Our target is ferrous iron transport protein A from Sphingosinicellaceae: MRTLNDLRRGERAVIARIAGVGGDEITVRRLHEMGFDDGVEVEMLHRGPVGGDPLALRVGSMVVGLRKALAGMIEIEAAAAFAEAAE

Our starting antibody Fv, numbered sequentially along each chain: VH: DVHLQESGPGLVKPSQSLSLTCYVTGYSITSGHSWTWIRQFPGNKLEWMGYINFNGNTNYNPSLKNRISITRDTSKNQFFLKLNSVTAEDTASYYCAALMDLFTTEMDYWGQGTTLTVSS VL: QIVLTQSPAIMSASPGEKVTLTCSASSTVSNIAMYWYQQKPGSSPKLWIYSTSNLASGVPARFSGSGSGTSYSLTISSLEAEDGASYFCHQQSQSPFTFGGGTKLEIK

Every structure and binding effect you'll meet here is a computational prediction, with no laboratory measurement behind it.

We begin with N to K at heavy-chain position 59, in CDR-H2. In simulations, this candidate is predicted to bind far less favorably than the starting design, our incumbent. The asparagine only grazes the target's I26 and R29. With lysine, the complex can't be placed reliably, though I suspect a positive charge is unwelcome beside that arginine.

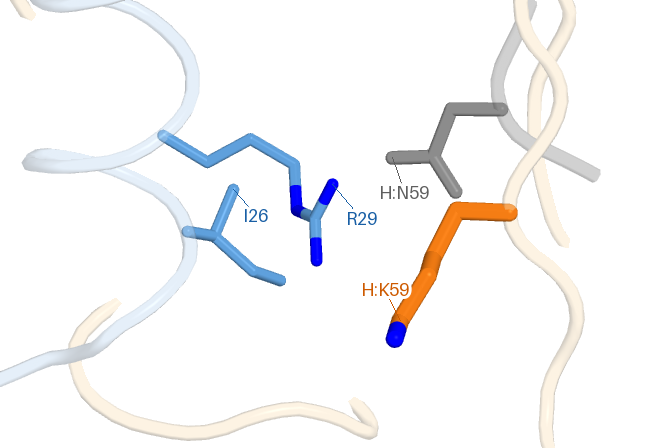
N to K at heavy-chain position 59, old side chain gray and new orange, with target I26 and R29 in blue. The close-ups each come from a single predicted structure, whose polar contacts are dashed; the text goes by what most predictions agree on, which may be fewer bonds.

Take F to T at heavy-chain position 103, in CDR-H3. This variant is expected to show much weaker binding. The phenylalanine nestles against target R30, L31, M34, L66 and L70, a largely hydrophobic patch. Threonine yields no trustworthy structure, and is probably too small and polar to cover that surface.

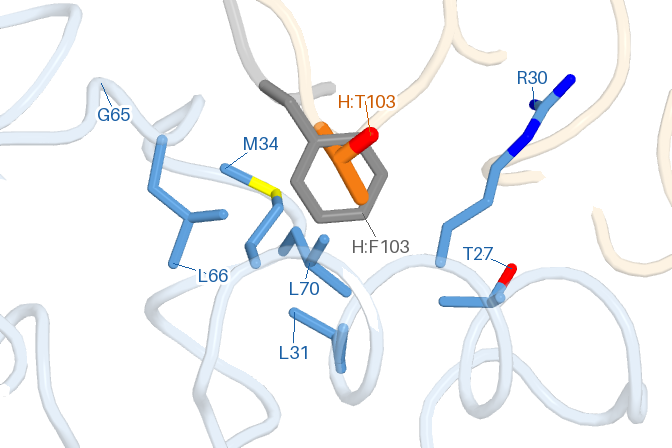
T replacing F at heavy-chain position 103, with target R30, L31, M34, L66 and L70.

Next door is T to H at heavy-chain position 104. The predicted effect is that binding gets much weaker. The threonine's backbone hydrogen-bonds to target R67. A bulky ring might disturb that arrangement, but the mutant's placement is too uncertain to tell.

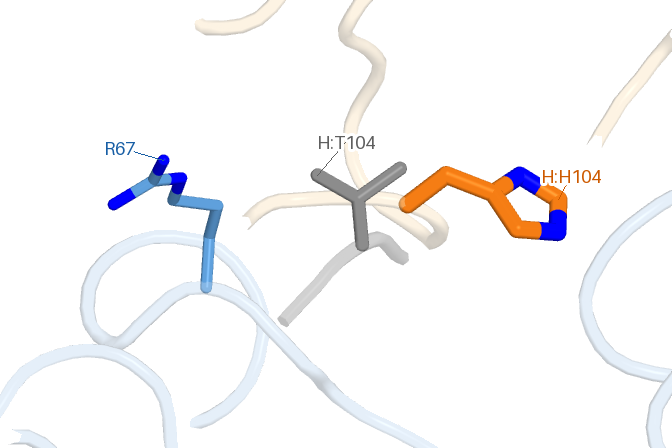
H replacing T at heavy-chain position 104, with target R67.

Now S to K at light-chain position 30, in CDR-L1. If I had to sum up the prediction in a word, it'd be worse. The serine just brushes target G22, and lysine leaves us without a dependable model, so the contacts offer no explanation.

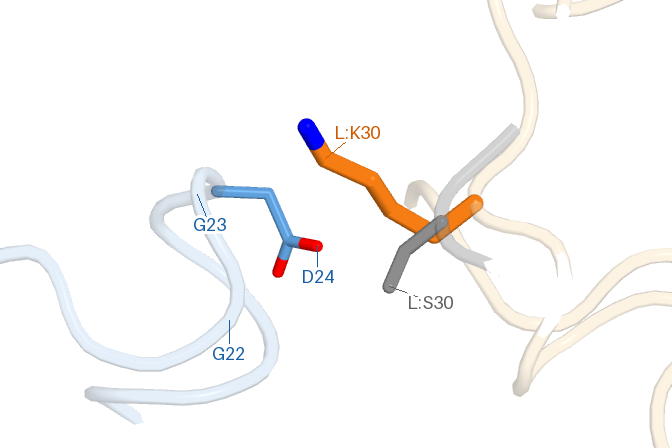
K replacing S at light-chain position 30, with target G22, G23 and D24.

In the same loop, consider A to S at light-chain position 33. Predicted binding improves greatly, and this candidate becomes the incumbent. Serine adds a hydroxyl capable of hydrogen bonding, yet neither residue touches the target consistently here. The contacts leave this gain unexplained.

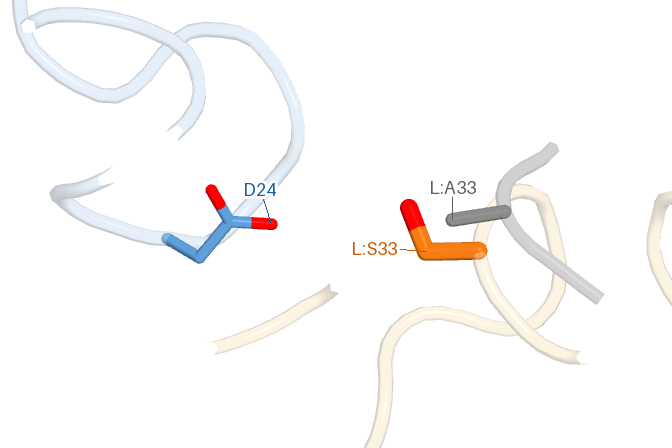
S replacing A at light-chain position 33, with target D24.

We turn to F to I at light-chain position 97, in CDR-L3. In simulations it is predicted to bind more favorably than the incumbent, so we carry it forward too. Phenylalanine rests against target I26 and R30, which isoleucine only skims, and the heavy chain gives up some contact with R30. But light-chain S33 now hydrogen-bonds to target D24, and light-chain S93 pairs backbone to backbone with target E25 and I26. Perhaps the smaller side chain lets these loops settle closer.

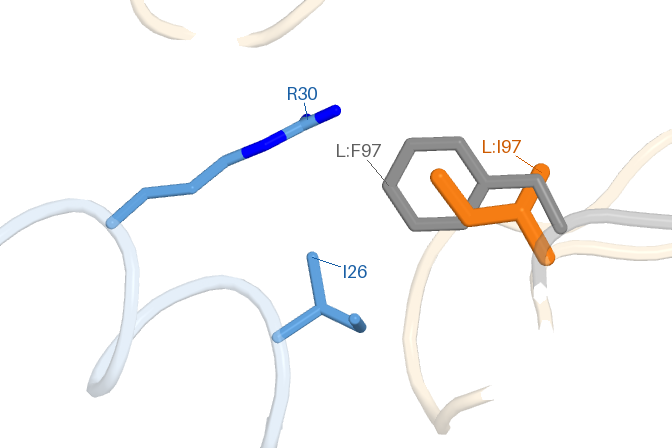
I replacing F at light-chain position 97, with target I26 and R30.

Nearby is S to D at light-chain position 95. Its expected binding is on par with the incumbent, which stays. Both residues lie against target I26 and hydrogen-bond to E25 through their backbone. Aspartate adds a salt bridge to target R29, but also brings negative charge close to E25, while CDR-H2 loses contacts with R29 and E33. The gains and losses plausibly cancel.

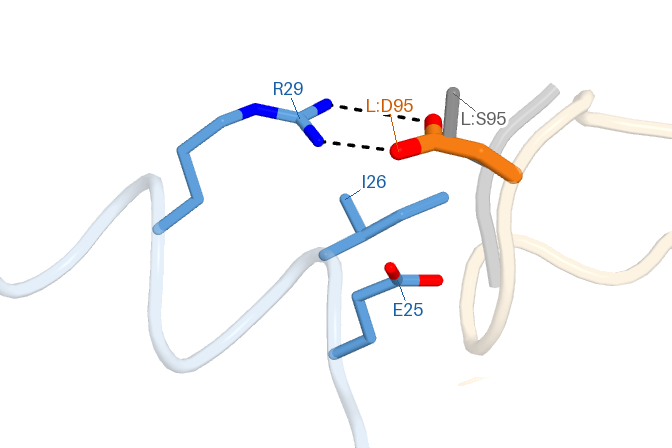
D replacing S at light-chain position 95, with target E25, I26 and R29.

Back in CDR-H3, we have L to Y at heavy-chain position 102. The modelled effect is that binding gets weaker. Tyrosine preserves leucine's backbone pairing with target R67 and its contact with L70, and also leans on R67. However, CDR-H2 loses hydrogen bonds to target R29 and contact with E33. The larger ring may shift how the antibody sits.

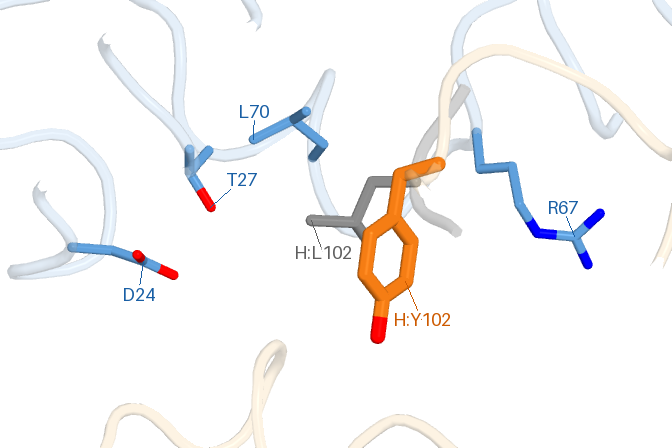
Y replacing L at heavy-chain position 102, with target R67 and L70.

What about N to Y at heavy-chain position 59? In a word, the prediction is neutral, and we keep the incumbent. By now the asparagine hydrogen-bonds to target R29. Tyrosine lies against R29 and E33 and hydrogen-bonds to E33 instead, while its CDR-H2 neighbors lose contacts with both. It looks like an even trade. Bulk is evidently tolerated, so lysine's earlier trouble may have been charge.

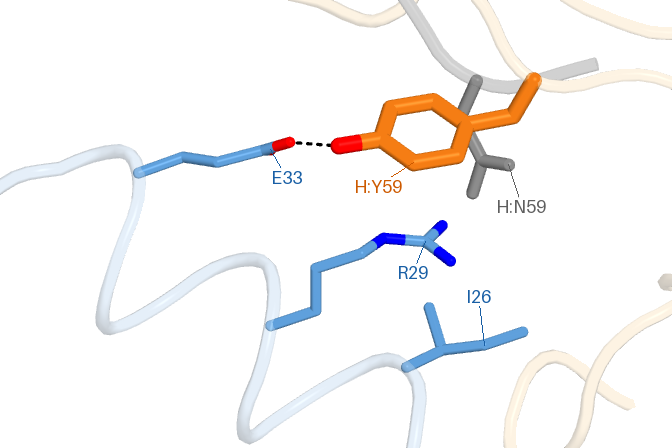
Y replacing N at heavy-chain position 59, with target R29 and E33.

Then comes L to W at heavy-chain position 102. Computed binding worsens sharply. Tryptophan retains the backbone pairing and spreads beyond target L70 onto R67 and A69, while heavy-chain N57 slips off target E33. Those contacts hardly explain so large a drop, but alongside tyrosine, the result suggests this site disfavors big aromatics.

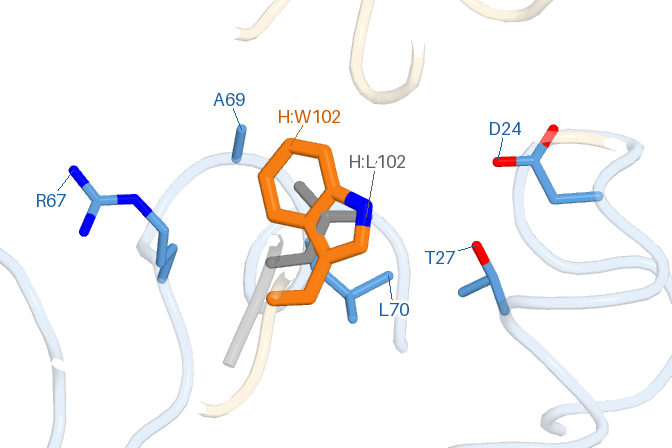
W replacing L at heavy-chain position 102, with target R67, A69 and L70.

Over in CDR-L1 is I to T at light-chain position 32. In simulations it is predicted to bind about as favorably as the incumbent, which remains. Isoleucine touches target A69 and M73; the smaller, more polar threonine keeps only M73. Light-chain S30 gains a hydrogen bond to target D24, but that also appears in candidates predicted to bind worse. The A69 contact seems dispensable.

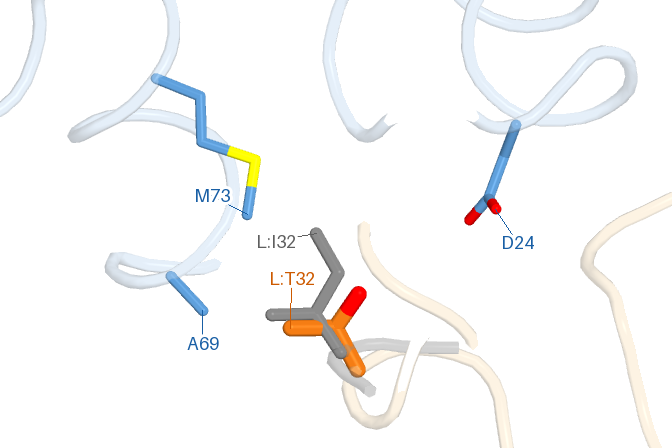
T replacing I at light-chain position 32, with target A69 and M73.

Let's look at F to I at heavy-chain position 103. This variant is expected to bind more weakly. Isoleucine still meets target R30, L31, M34 and L70, but no longer reaches L66, and CDR-H2 sheds contacts with R29 and E33. Being hydrophobic is apparently not enough, and the ring's reach seems to matter.

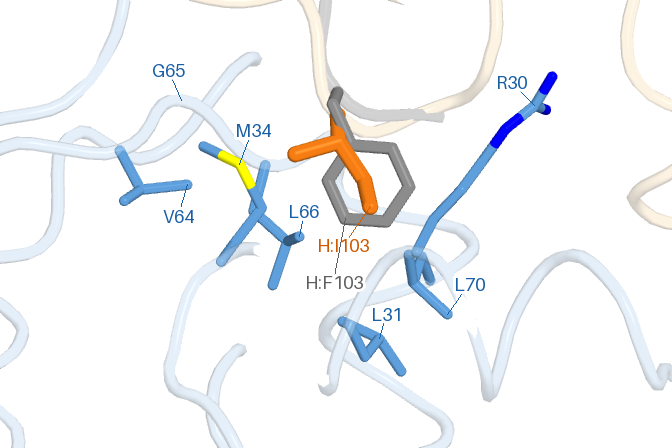
I replacing F at heavy-chain position 103, with target R30, L31, M34, L66 and L70.

In CDR-H1, we have S to K at heavy-chain position 34. The predicted effect is weaker binding. Serine now makes only glancing contact with target R30. Lysine puts a positive charge beside that arginine, and CDR-H2 loses hydrogen bonds to target E33. Repulsion is a reasonable suspect.

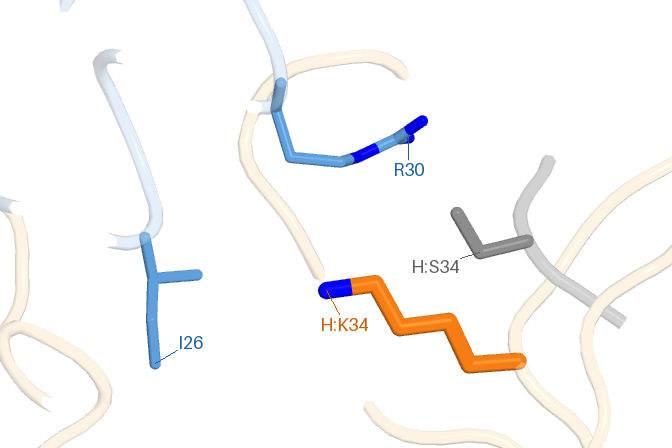
K replacing S at heavy-chain position 34, with target I26 and R30.

Now take N to L at heavy-chain position 55, in CDR-H2. My word for this prediction is better, and it joins the incumbent. Asparagine hydrogen-bonds to the backbone of target E33, whereas leucine settles against target M34 and M62. Heavy-chain D101 also regains close contact with target R30. Covering those greasy methionines appears to be worth more than the lost hydrogen bond.

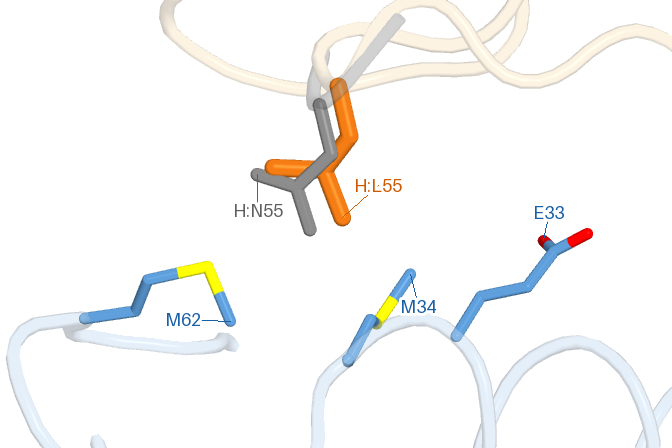
L replacing N at heavy-chain position 55, with target E33, M34 and M62.

Consider F to S at heavy-chain position 103. Predicted binding worsens greatly. Of the patch that phenylalanine covers, serine touches only target M34, and new contacts elsewhere evidently can't compensate. Like threonine, it probably leaves too much hydrophobic surface bare.

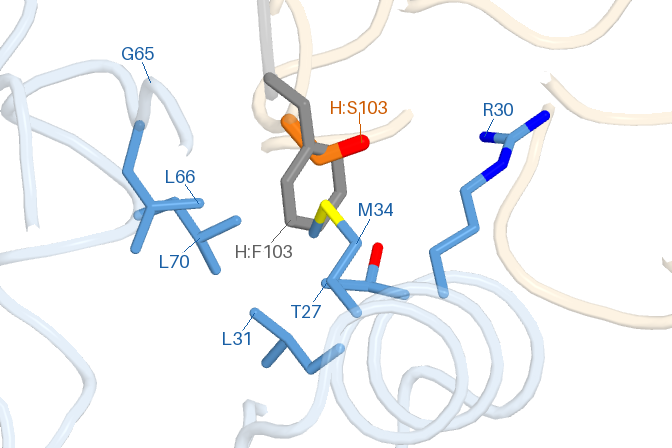
S replacing F at heavy-chain position 103, with target R30, L31, M34, L66 and L70.

Our best design thus combines A to S at light-chain position 33, F to I at light-chain position 97, and N to L at heavy-chain position 55. It is predicted to bind far better than the start, with a confidently modelled interface.

Its sequence is: VH: DVHLQESGPGLVKPSQSLSLTCYVTGYSITSGHSWTWIRQFPGNKLEWMGYINFLGNTNYNPSLKNRISITRDTSKNQFFLKLNSVTAEDTASYYCAALMDLFTTEMDYWGQGTTLTVSS VL: QIVLTQSPAIMSASPGEKVTLTCSASSTVSNISMYWYQQKPGSSPKLWIYSTSNLASGVPARFSGSGSGTSYSLTISSLEAEDGASYFCHQQSQSPITFGGGTKLEIK

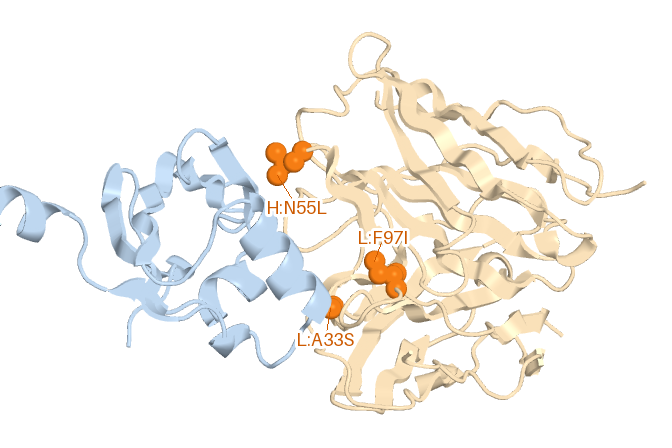
The whole final complex, target pale blue and antibody pale orange, with the mutated side chains as orange spheres.

So what does this target want? The predictions favor a large hydrophobic ring at heavy-chain 103, covering the patch around target L31, M34, L66 and L70, and leucine at heavy-chain 55 against M34 and M62. They favor keeping leucine at heavy-chain 102 and threonine at 104, whose backbones hold target R67, while heavy-chain D101, never varied, supplies a salt bridge to R30. On the light chain, they favor serine at 33 and isoleucine at 97, which together accompany hydrogen bonds to target D24 through I26. Light-chain 32 and 95 allow some latitude, and heavy-chain 59 accepts tyrosine.

The predictions argue against shrinking heavy-chain 103, putting bulky rings at 102 or 104, and placing lysine at light-chain 30 or at heavy-chain 34 and 59, which face the target's arginines.